Reading a nanobody's interface with a bacterial VOC family protein

The target is a bacterial protein of the VOC family. Its site is a patch of beta strands, together with nearby loop and helix residues.

Target sequence: MTLKHISAISLFVEDLPASRAFYCAVFGVPVVYEDDNCAVVQFEHLLVNLLKVANAADIVAPGAVAPRDAGSRFQLSIWVADVDAVCAHLRQRGVAFHGPLDRPWGLRTINFVDPAGHSWEVGQQLNGTATAEPVS

Starting nanobody: DVQLVESGGGLVQPGGSLRLSCAASGFVISILDMGWFRQAPGKEREFIGSITIVIGETFYAVSEKGRFTISRDNSKNTLYLQMNSLRPEDTAVYYCAALNPFSPGGKSYWGQGTLVTVSS

Modelled complex:
Amino acid sequence: MTLKHISAISLFVEDLPASRAFYCAVFGVPVVYEDDNCAVVQFEHLLVNLLKVANAADIVAPGAVAPRDAGSRFQLSIWVADVDAVCAHLRQRGVAFHGPLDRPWGLRTINFVDPAGHSWEVGQQLNGTATAEPVS
Amino acid sequence: DVQLVESGGGLVQPGGSLRLSCAASGFVISILDMGWFRQAPGKEREFIGSITIVIGETFYAVSEKGRFTISRDNSKNTLYLQMNSLRPEDTAVYYCAALNPFSPGGKSYWGQGTLVTVSS
């Protein structure tokens, strides 16, 4: 038994059509399943389940679903070859972002939020340092 | 729209083999939990086995006893049931089913069934 492979992340959303459109347009990911309550999109190594927040309480029990304005407790990150190209891509789609910022540890990063308020980071390594290979 | 269409049923002699297919559309087959069921005339629907998402782990009902194998072909978006050493009591309408694991109260989807008749 191994618990080293994350298969899916469920992101709770208030406006499923808006979140679905954002993920398809911004990330270019295909929808691999959808119904009235969820849309599942396929990143290369994991699924993102965009799930209507009204359906989330049973999933997180005995924990609670936070309100949209509760602030961030996590951030999703993607490493790319050219973060400035991502900036142009986001501008063309009217997506606000912060940065780019050259960090002291050698990353050039931006961050933005999706329609439900989930935090995303996109980063570029500036010095060719090898990255850890994602667990599949 | 999720749709499941079974095929491959027919008449087969006792001891024979048959492979059933379930062509899926409206979703990528590896994303939903899927299974096979059957219903003989006048009997309740019987679970045969299932395959889980991602890892592809299969589970079979005890009555299967090693004669049936579930597999999938992701390139064809198709689930299979390989049936060997068939007996007259295997005569039934065979159904493919899929269950959404991504939301509470998981929506289930069923095909229309394919008839398997095992007789001399």
């Amino acid at each position: 038994m191994t618990l080293k492979h994350i298969s899916a992340i469920s992101l709770f959303v208030e406006d499923l059509p808006a979140s679905r459109a954002f993920y398809c347009a911004v990330f270019g990911v295909p929808v691999v399943y959808e119904d009235d309550n969820c849309a599942v999109v396929q990143f290369e190594h994991l699924l993102v389940n965009l799930l209507k927040v009204a359906n989330a309480a049973d999933i997180v029990a005995p924990g609670a679903v936070a309100p949209r304005d509760a602030g961030s407790r996590f951030q999703l990150s993607i490493w790319v070859a050219d973060v400035d190209a991502v900036c142009a891509h986001l501008r063309q789609r009217g997506v606000a972002f912060h940065g780019p910022l050259d960090r002291p540890w050698g990353l050039r990063t931006i961050n933005f939020v999706d329609p439900a308020g989930h935090s995303w980071e996109v980063g570029q390594q500036l010095n060719g340092t090898a990255t850890a290979e994602p667990v599949s | 729209d999720v749709q499941l269409v079974e095929s491959g049923g027919g008449l087969v002699q006792p001891g024979g083999s048959l492979r059933l297919s379930c062509a899926a559309s409206g979703f990528v087959i590896s994303i939903l939990d899927m299974g096979w069921f059957r219903q003989a005339p006048g009997k309740e629907r019987e679970f045969i086995g299932s395959i889980t998402i991602v890892i592809g782990e299969t589970f079979y009902a005890v009555s299967e006893k090693g004669r049936f194998t579930i597999s999938r072909d992701n390139s064809k978006n198709t689930l299979y049931l390989q049936m060997n050493s068939l007996r007259p009591e295997d005569t039934a309408v065979y159904y493919c089913a899929a269950l959404n694991p991504f939301s509470p109260g998981g929506k289930s989807y069923w095909g229309q069934g394919t008839l398997v008749t095992v007789s001399s």

All structures and binding outcomes here are computed, not measured. Numbering runs sequentially along each chain, not by an antibody scheme, and residues are the nanobody's unless marked as the target's. Each trial is compared with the parent sequence, meaning the best design so far.

What happens with tyrosine in place of Phe27 and serine in place of Asn100? Phe27, in CDR1, grazes target Val32 and Tyr33. Asn100, in CDR3, rests on target Tyr33 and hydrogen-bonds to target Asp35.

Result: Predicted binding is essentially unchanged, and the parent sequence stays. Both new residues lie against target Tyr33. Ser100 hydrogen-bonds to it while Ser103 takes over the bond to target Asp35, perhaps an even trade.

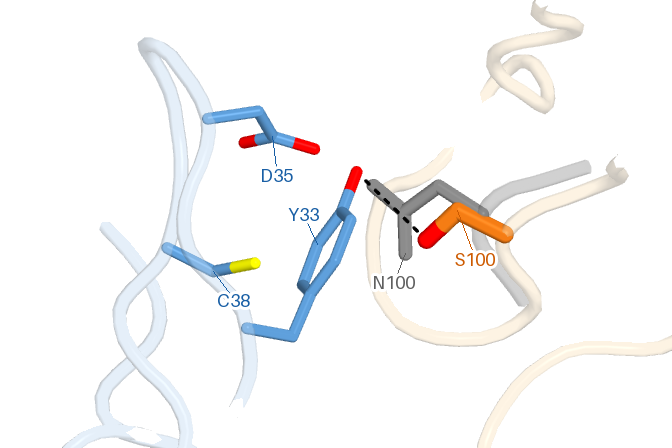
Serine (orange) in place of Asn100 (gray), with target Tyr33, Asp35 and Cys38 (blue). In every panel, a dashed line is a polar contact in that particular model; the text follows the consensus of the predictions, so the two can differ.

How does the nanobody fare with methionine in place of Phe27 and leucine in place of Ile31? Phe27 makes only glancing contact, whereas Ile31, also in CDR1, sits against target Val32, Tyr33 and Leu47.

Result: Predicted binding is much weaker, and both edits are dropped. The model finds no reliable placement for the nanobody, so contacts cannot explain the loss.

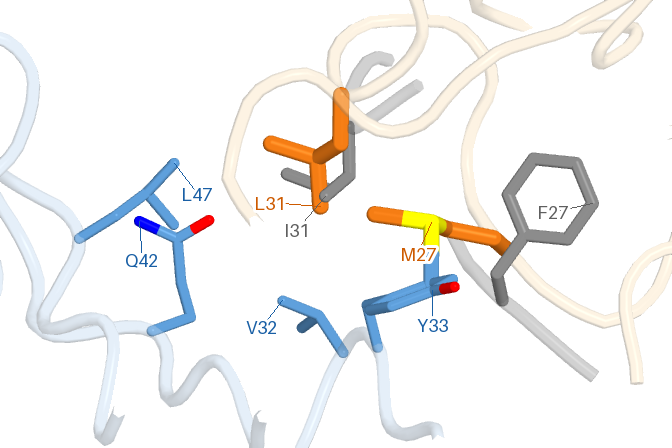
Leucine in place of Ile31 and methionine in place of Phe27, with target Val32, Tyr33 and Leu47.

What if methionine in place of Phe27 comes with leucine in place of Phe102? This CDR3 ring covers target Val40, Leu47 and Asn49, and its backbone hydrogen-bonds to that asparagine.

Result: A predicted loss, so neither edit is kept. The pose is again uncertain. Leucine may cover the strands less well than a ring, but its effect is not isolated.

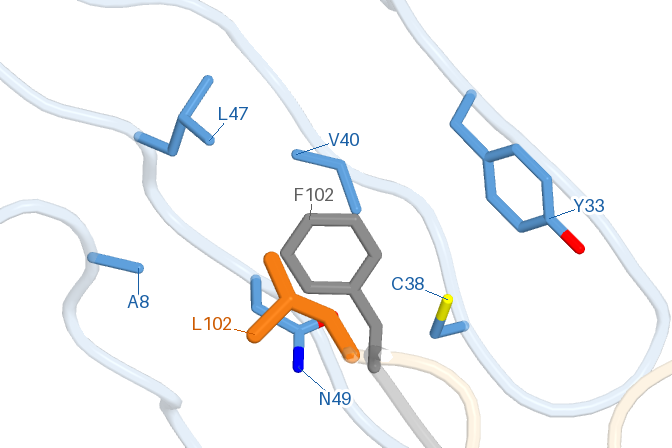
Leucine in place of Phe102, with target Val40, Leu47 and Asn49.

What about threonine in place of Val28 and serine in place of Pro104? Val28, in CDR1, touches target Val32 and shares a backbone hydrogen bond with it. Pro104, in CDR3, meets the target's helical Asn55, Asp58 and Ile59.

Result: Predicted binding is about the same, and the parent sequence stands. Thr28 keeps only the backbone bond. Ser104 leaves target Ile59 but bonds to the backbone of target Asn55 and Asp58, possibly offsetting the lost nonpolar contact.

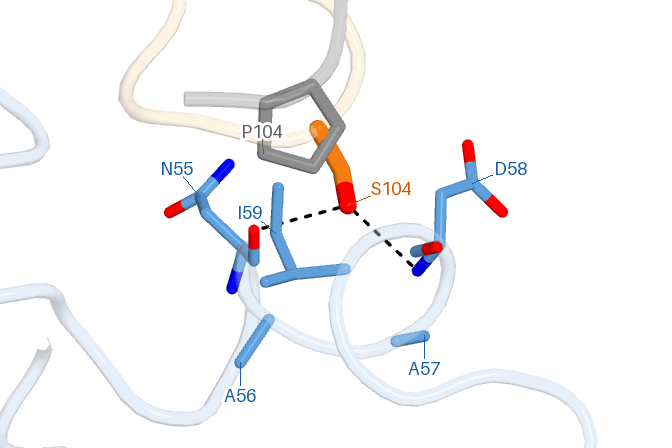
Serine in place of Pro104, with target Asn55, Asp58 and Ile59.

What does tyrosine in place of Ser103 do? This small CDR3 residue only brushes target Asp35, Asn37 and Leu51.

Result: Predicted binding is stronger, and the edit joins the parent sequence. Tyr103 hydrogen-bonds to target Asp35 and Asn37 and also lies against target Cys38, Leu51 and Asn55, although Pro104 loses touch with the last. The ring probably fills space that serine left empty while still serving polar neighbors.

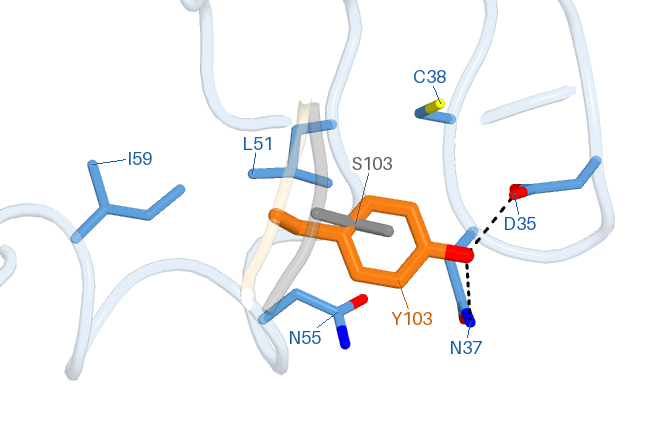
Tyrosine in place of Ser103, with target Asp35, Asn37, Cys38, Leu51 and Asn55.

What follows from valine in place of Ile31? The edit trims one carbon from a side chain touching target Val32, Tyr33 and Leu47.

Result: A predicted gain, which is carried forward. Val31 still meets target Val32 and Leu47 but no longer target Tyr33. The smaller side chain may fit this hydrophobic spot with less crowding.

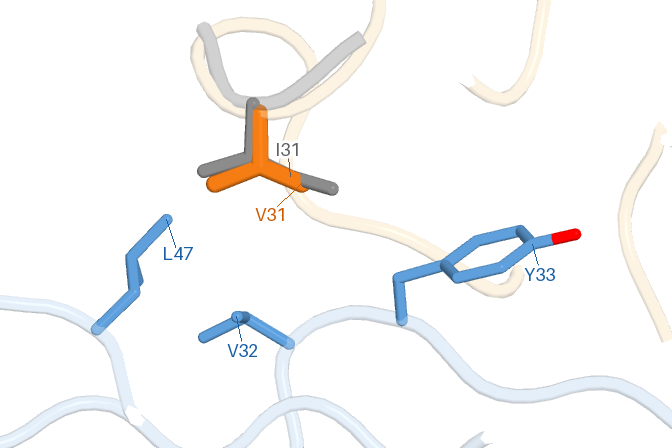
Valine in place of Ile31, with target Val32, Tyr33 and Leu47.

How do phenylalanine in place of Val28 and histidine in place of Pro104 compare? Val28 pairs with target Val32, and Pro104 now touches target Asp58 and Ile59.

Result: Predicted binding is reduced, and both edits are set aside. Phe28 keeps valine's contacts, but His104 misses target Ile59, and framework Val2 loses contact with target Tyr33. Either bulkier residue could be responsible.

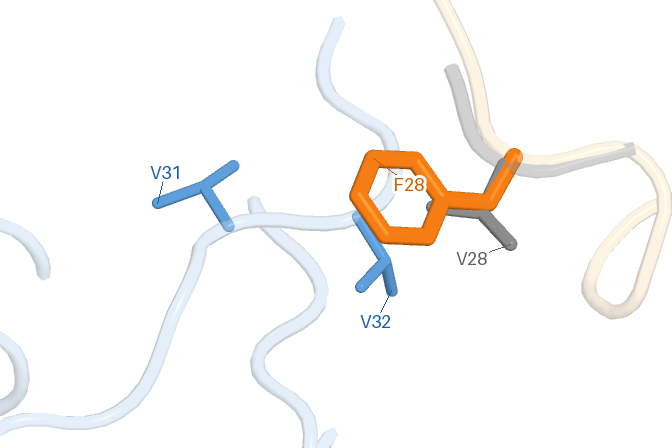
Phenylalanine in place of Val28, with target Val31 and Val32.

What comes of lysine in place of Leu99 and tyrosine in place of Phe102? Leu99, in CDR3, has no lasting target contact. Phe102 by now spans target Tyr33, Val40, Leu47 and Asn49.

Result: The nanobody is more likely to bind, by the model, and both edits are kept. Tyr102 repeats the old ring's contacts and Lys99 makes no steady ones, so the contacts do not explain the gain, and neither edit can be singled out.

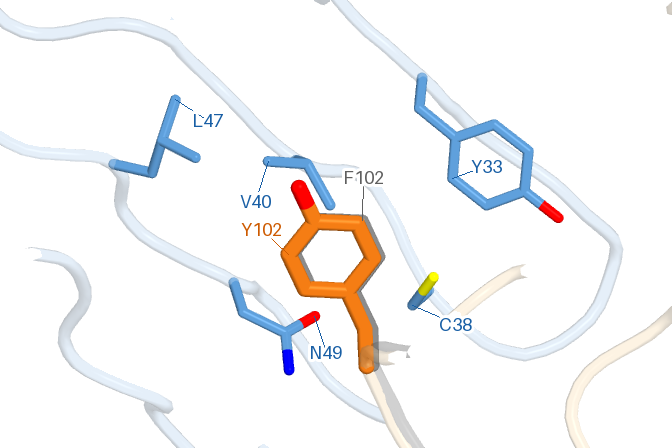
Tyrosine in place of Phe102, with target Tyr33, Val40, Leu47 and Asn49.

What is the effect of asparagine in place of Tyr109? This CDR3 tyrosine leans on target Tyr33 and hydrogen-bonds to it.

Result: Predicted binding is weaker, so Tyr109 stays. Asn109 makes no consistent contact, probably because it is too short to reach the target's ring.

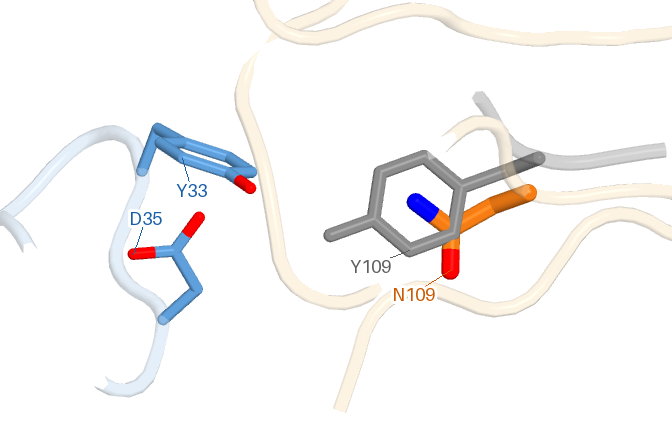
Asparagine in place of Tyr109, with target Tyr33 and Asp35.

What about isoleucine in place of Val31 and asparagine in place of Tyr103? Val31 touches target Val32 and Leu47, while Tyr103 stretches from target Asp35 and Asn37 to the helix.

Result: A large predicted loss, and the parent sequence is retained. No trustworthy pose emerges. The trial removes two residues that each helped separately, so both edits probably contribute.

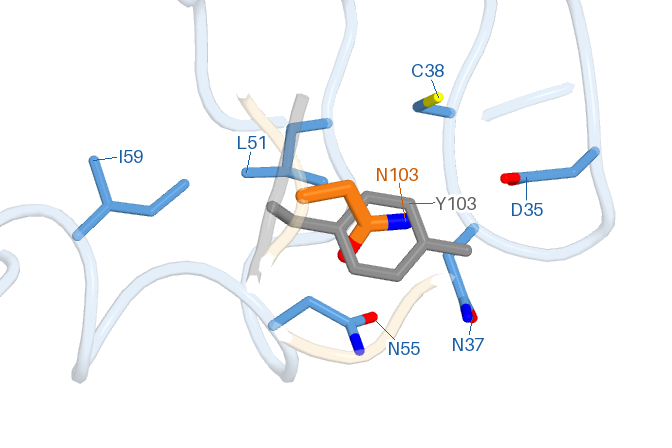
Asparagine in place of Tyr103, with target Asp35, Asn37 and Leu51.

How does methionine in place of Leu32 fare? This CDR1 leucine sits against target Tyr33.

Result: Predicted binding holds about level, and Leu32 remains. Met32 touches the same ring, though Val2 slips off it. Either hydrophobic side chain seems adequate here.

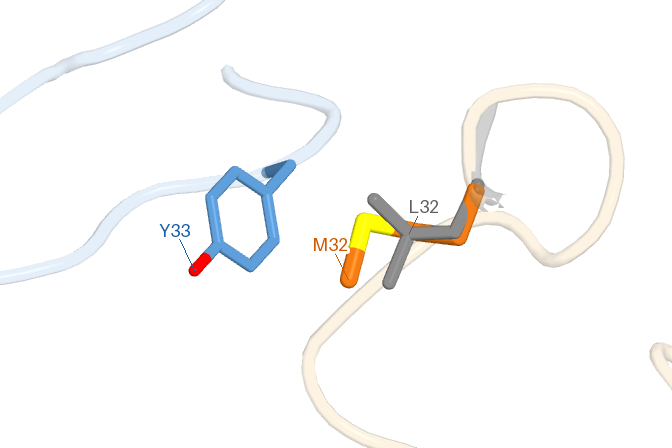
Methionine in place of Leu32, with target Tyr33.

What if serine in place of Asn100 accompanies leucine in place of Tyr103? Asn100 now hydrogen-bonds to target Tyr33 and Asp35, and Tyr103 to target Asp35 and Asn37.

Result: Predicted binding is sharply reduced, and neither edit is adopted. All those hydrogen bonds vanish, leaving Ser100 against target Tyr33 and Leu103 against only target Asn37. Since Ser100 was tolerated in an earlier pairing, losing the tyrosine is the likelier cause.

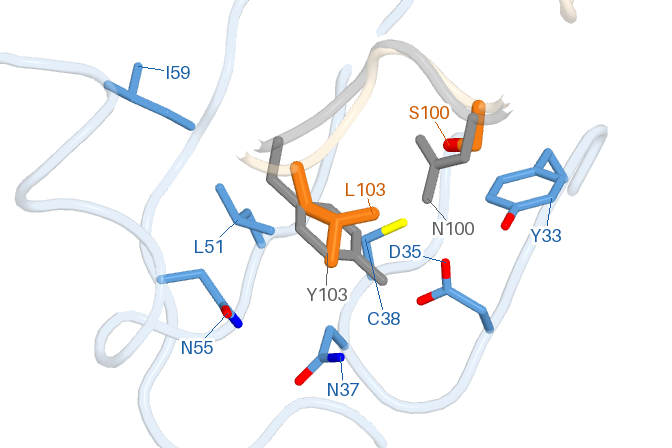
Leucine in place of Tyr103 and serine in place of Asn100, with target Tyr33, Asp35 and Asn37.

What happens with alanine in place of Ile53? This CDR2 residue has no persistent contact with the target.

Result: Predicted binding is improved, and Ala53 enters the parent sequence. It makes no steady contact either, so the interface offers no explanation. An indirect effect on loop shape is possible.

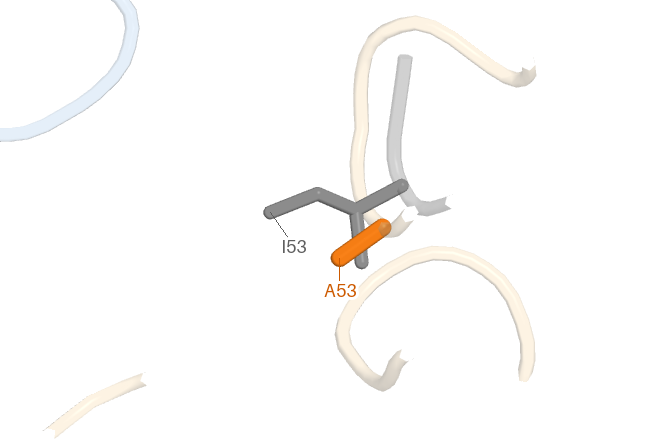
Alanine in place of Ile53, with no target residue near enough to draw.

What does asparagine in place of Phe27 do? In the current parent sequence, the phenylalanine rests on target Tyr33.

Result: By the model, the nanobody is less likely to bind, so Phe27 is retained. Asn27 has no stable contact, and neighboring Val28 loses both its packing and its backbone bond with target Val32. The ring may help hold CDR1 against the strand.

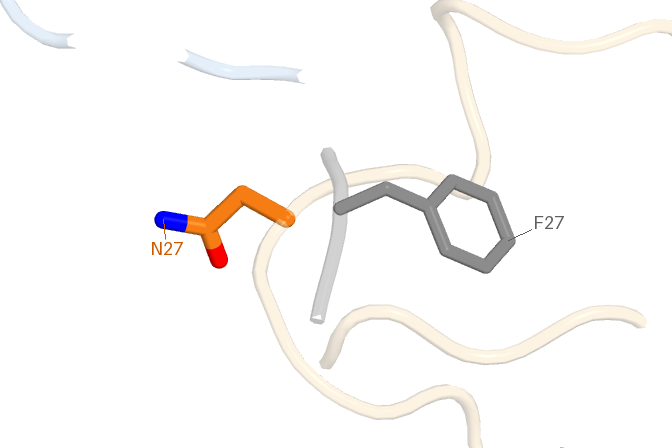
Asparagine in place of Phe27, with the old nanobody laid onto the new pose and no target residue near enough to draw.

What about tyrosine in place of Val31? The valine nestles against target Val32 and Leu47.

Result: Predicted binding is far weaker, and Val31 stays. Tyr31 keeps both contacts and adds a hydrogen bond to target Gln42, but Phe27 comes away from target Tyr33. The bulky ring probably displaces the loop, costing more than the new bond repays.

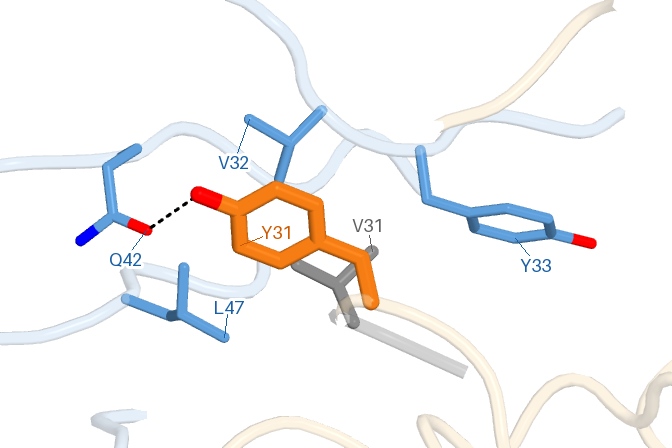
Tyrosine in place of Val31, with target Val32, Tyr33, Gln42 and Leu47.

The best design overall carries Val31, Ala53, Lys99, Tyr102 and Tyr103. Its predicted binding is far stronger than the starting nanobody's, and its interface is modelled with confidence.

Final sequence: DVQLVESGGGLVQPGGSLRLSCAASGFVISVLDMGWFRQAPGKEREFIGSITAVIGETFYAVSEKGRFTISRDNSKNTLYLQMNSLRPEDTAVYYCAAKNPYYPGGKSYWGQGTLVTVSS

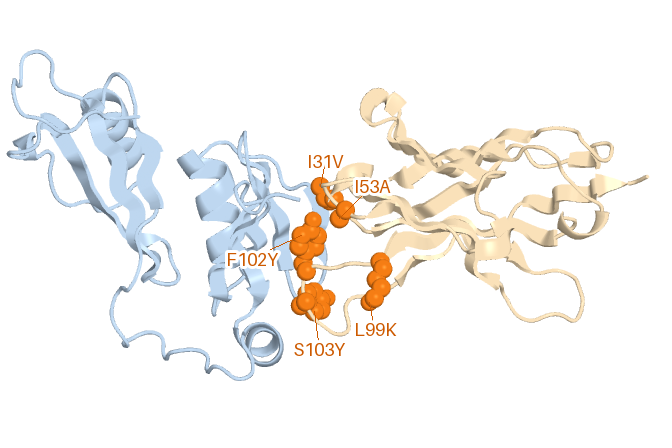
The final complex, with the target pale blue, the nanobody pale orange and side chains that differ from the start as orange spheres.

The predictions favor a binder that surrounds target Tyr33, here with Val2, Phe27, Leu32, Asn100, Tyr102 and Tyr109, while the backbone at position 28 pairs with target Val32. They favor aromatic rings at binder positions 27, 102 and 109, a compact valine at 31, and a tyrosine at 103 that combines broad packing with hydrogen bonds to target Asp35 and Asn37. Away from the contacts, they prefer alanine to isoleucine at 53. They argue against bulk at 31, against a short polar residue such as asparagine at 27 or 109, and against giving up the tyrosine at 103.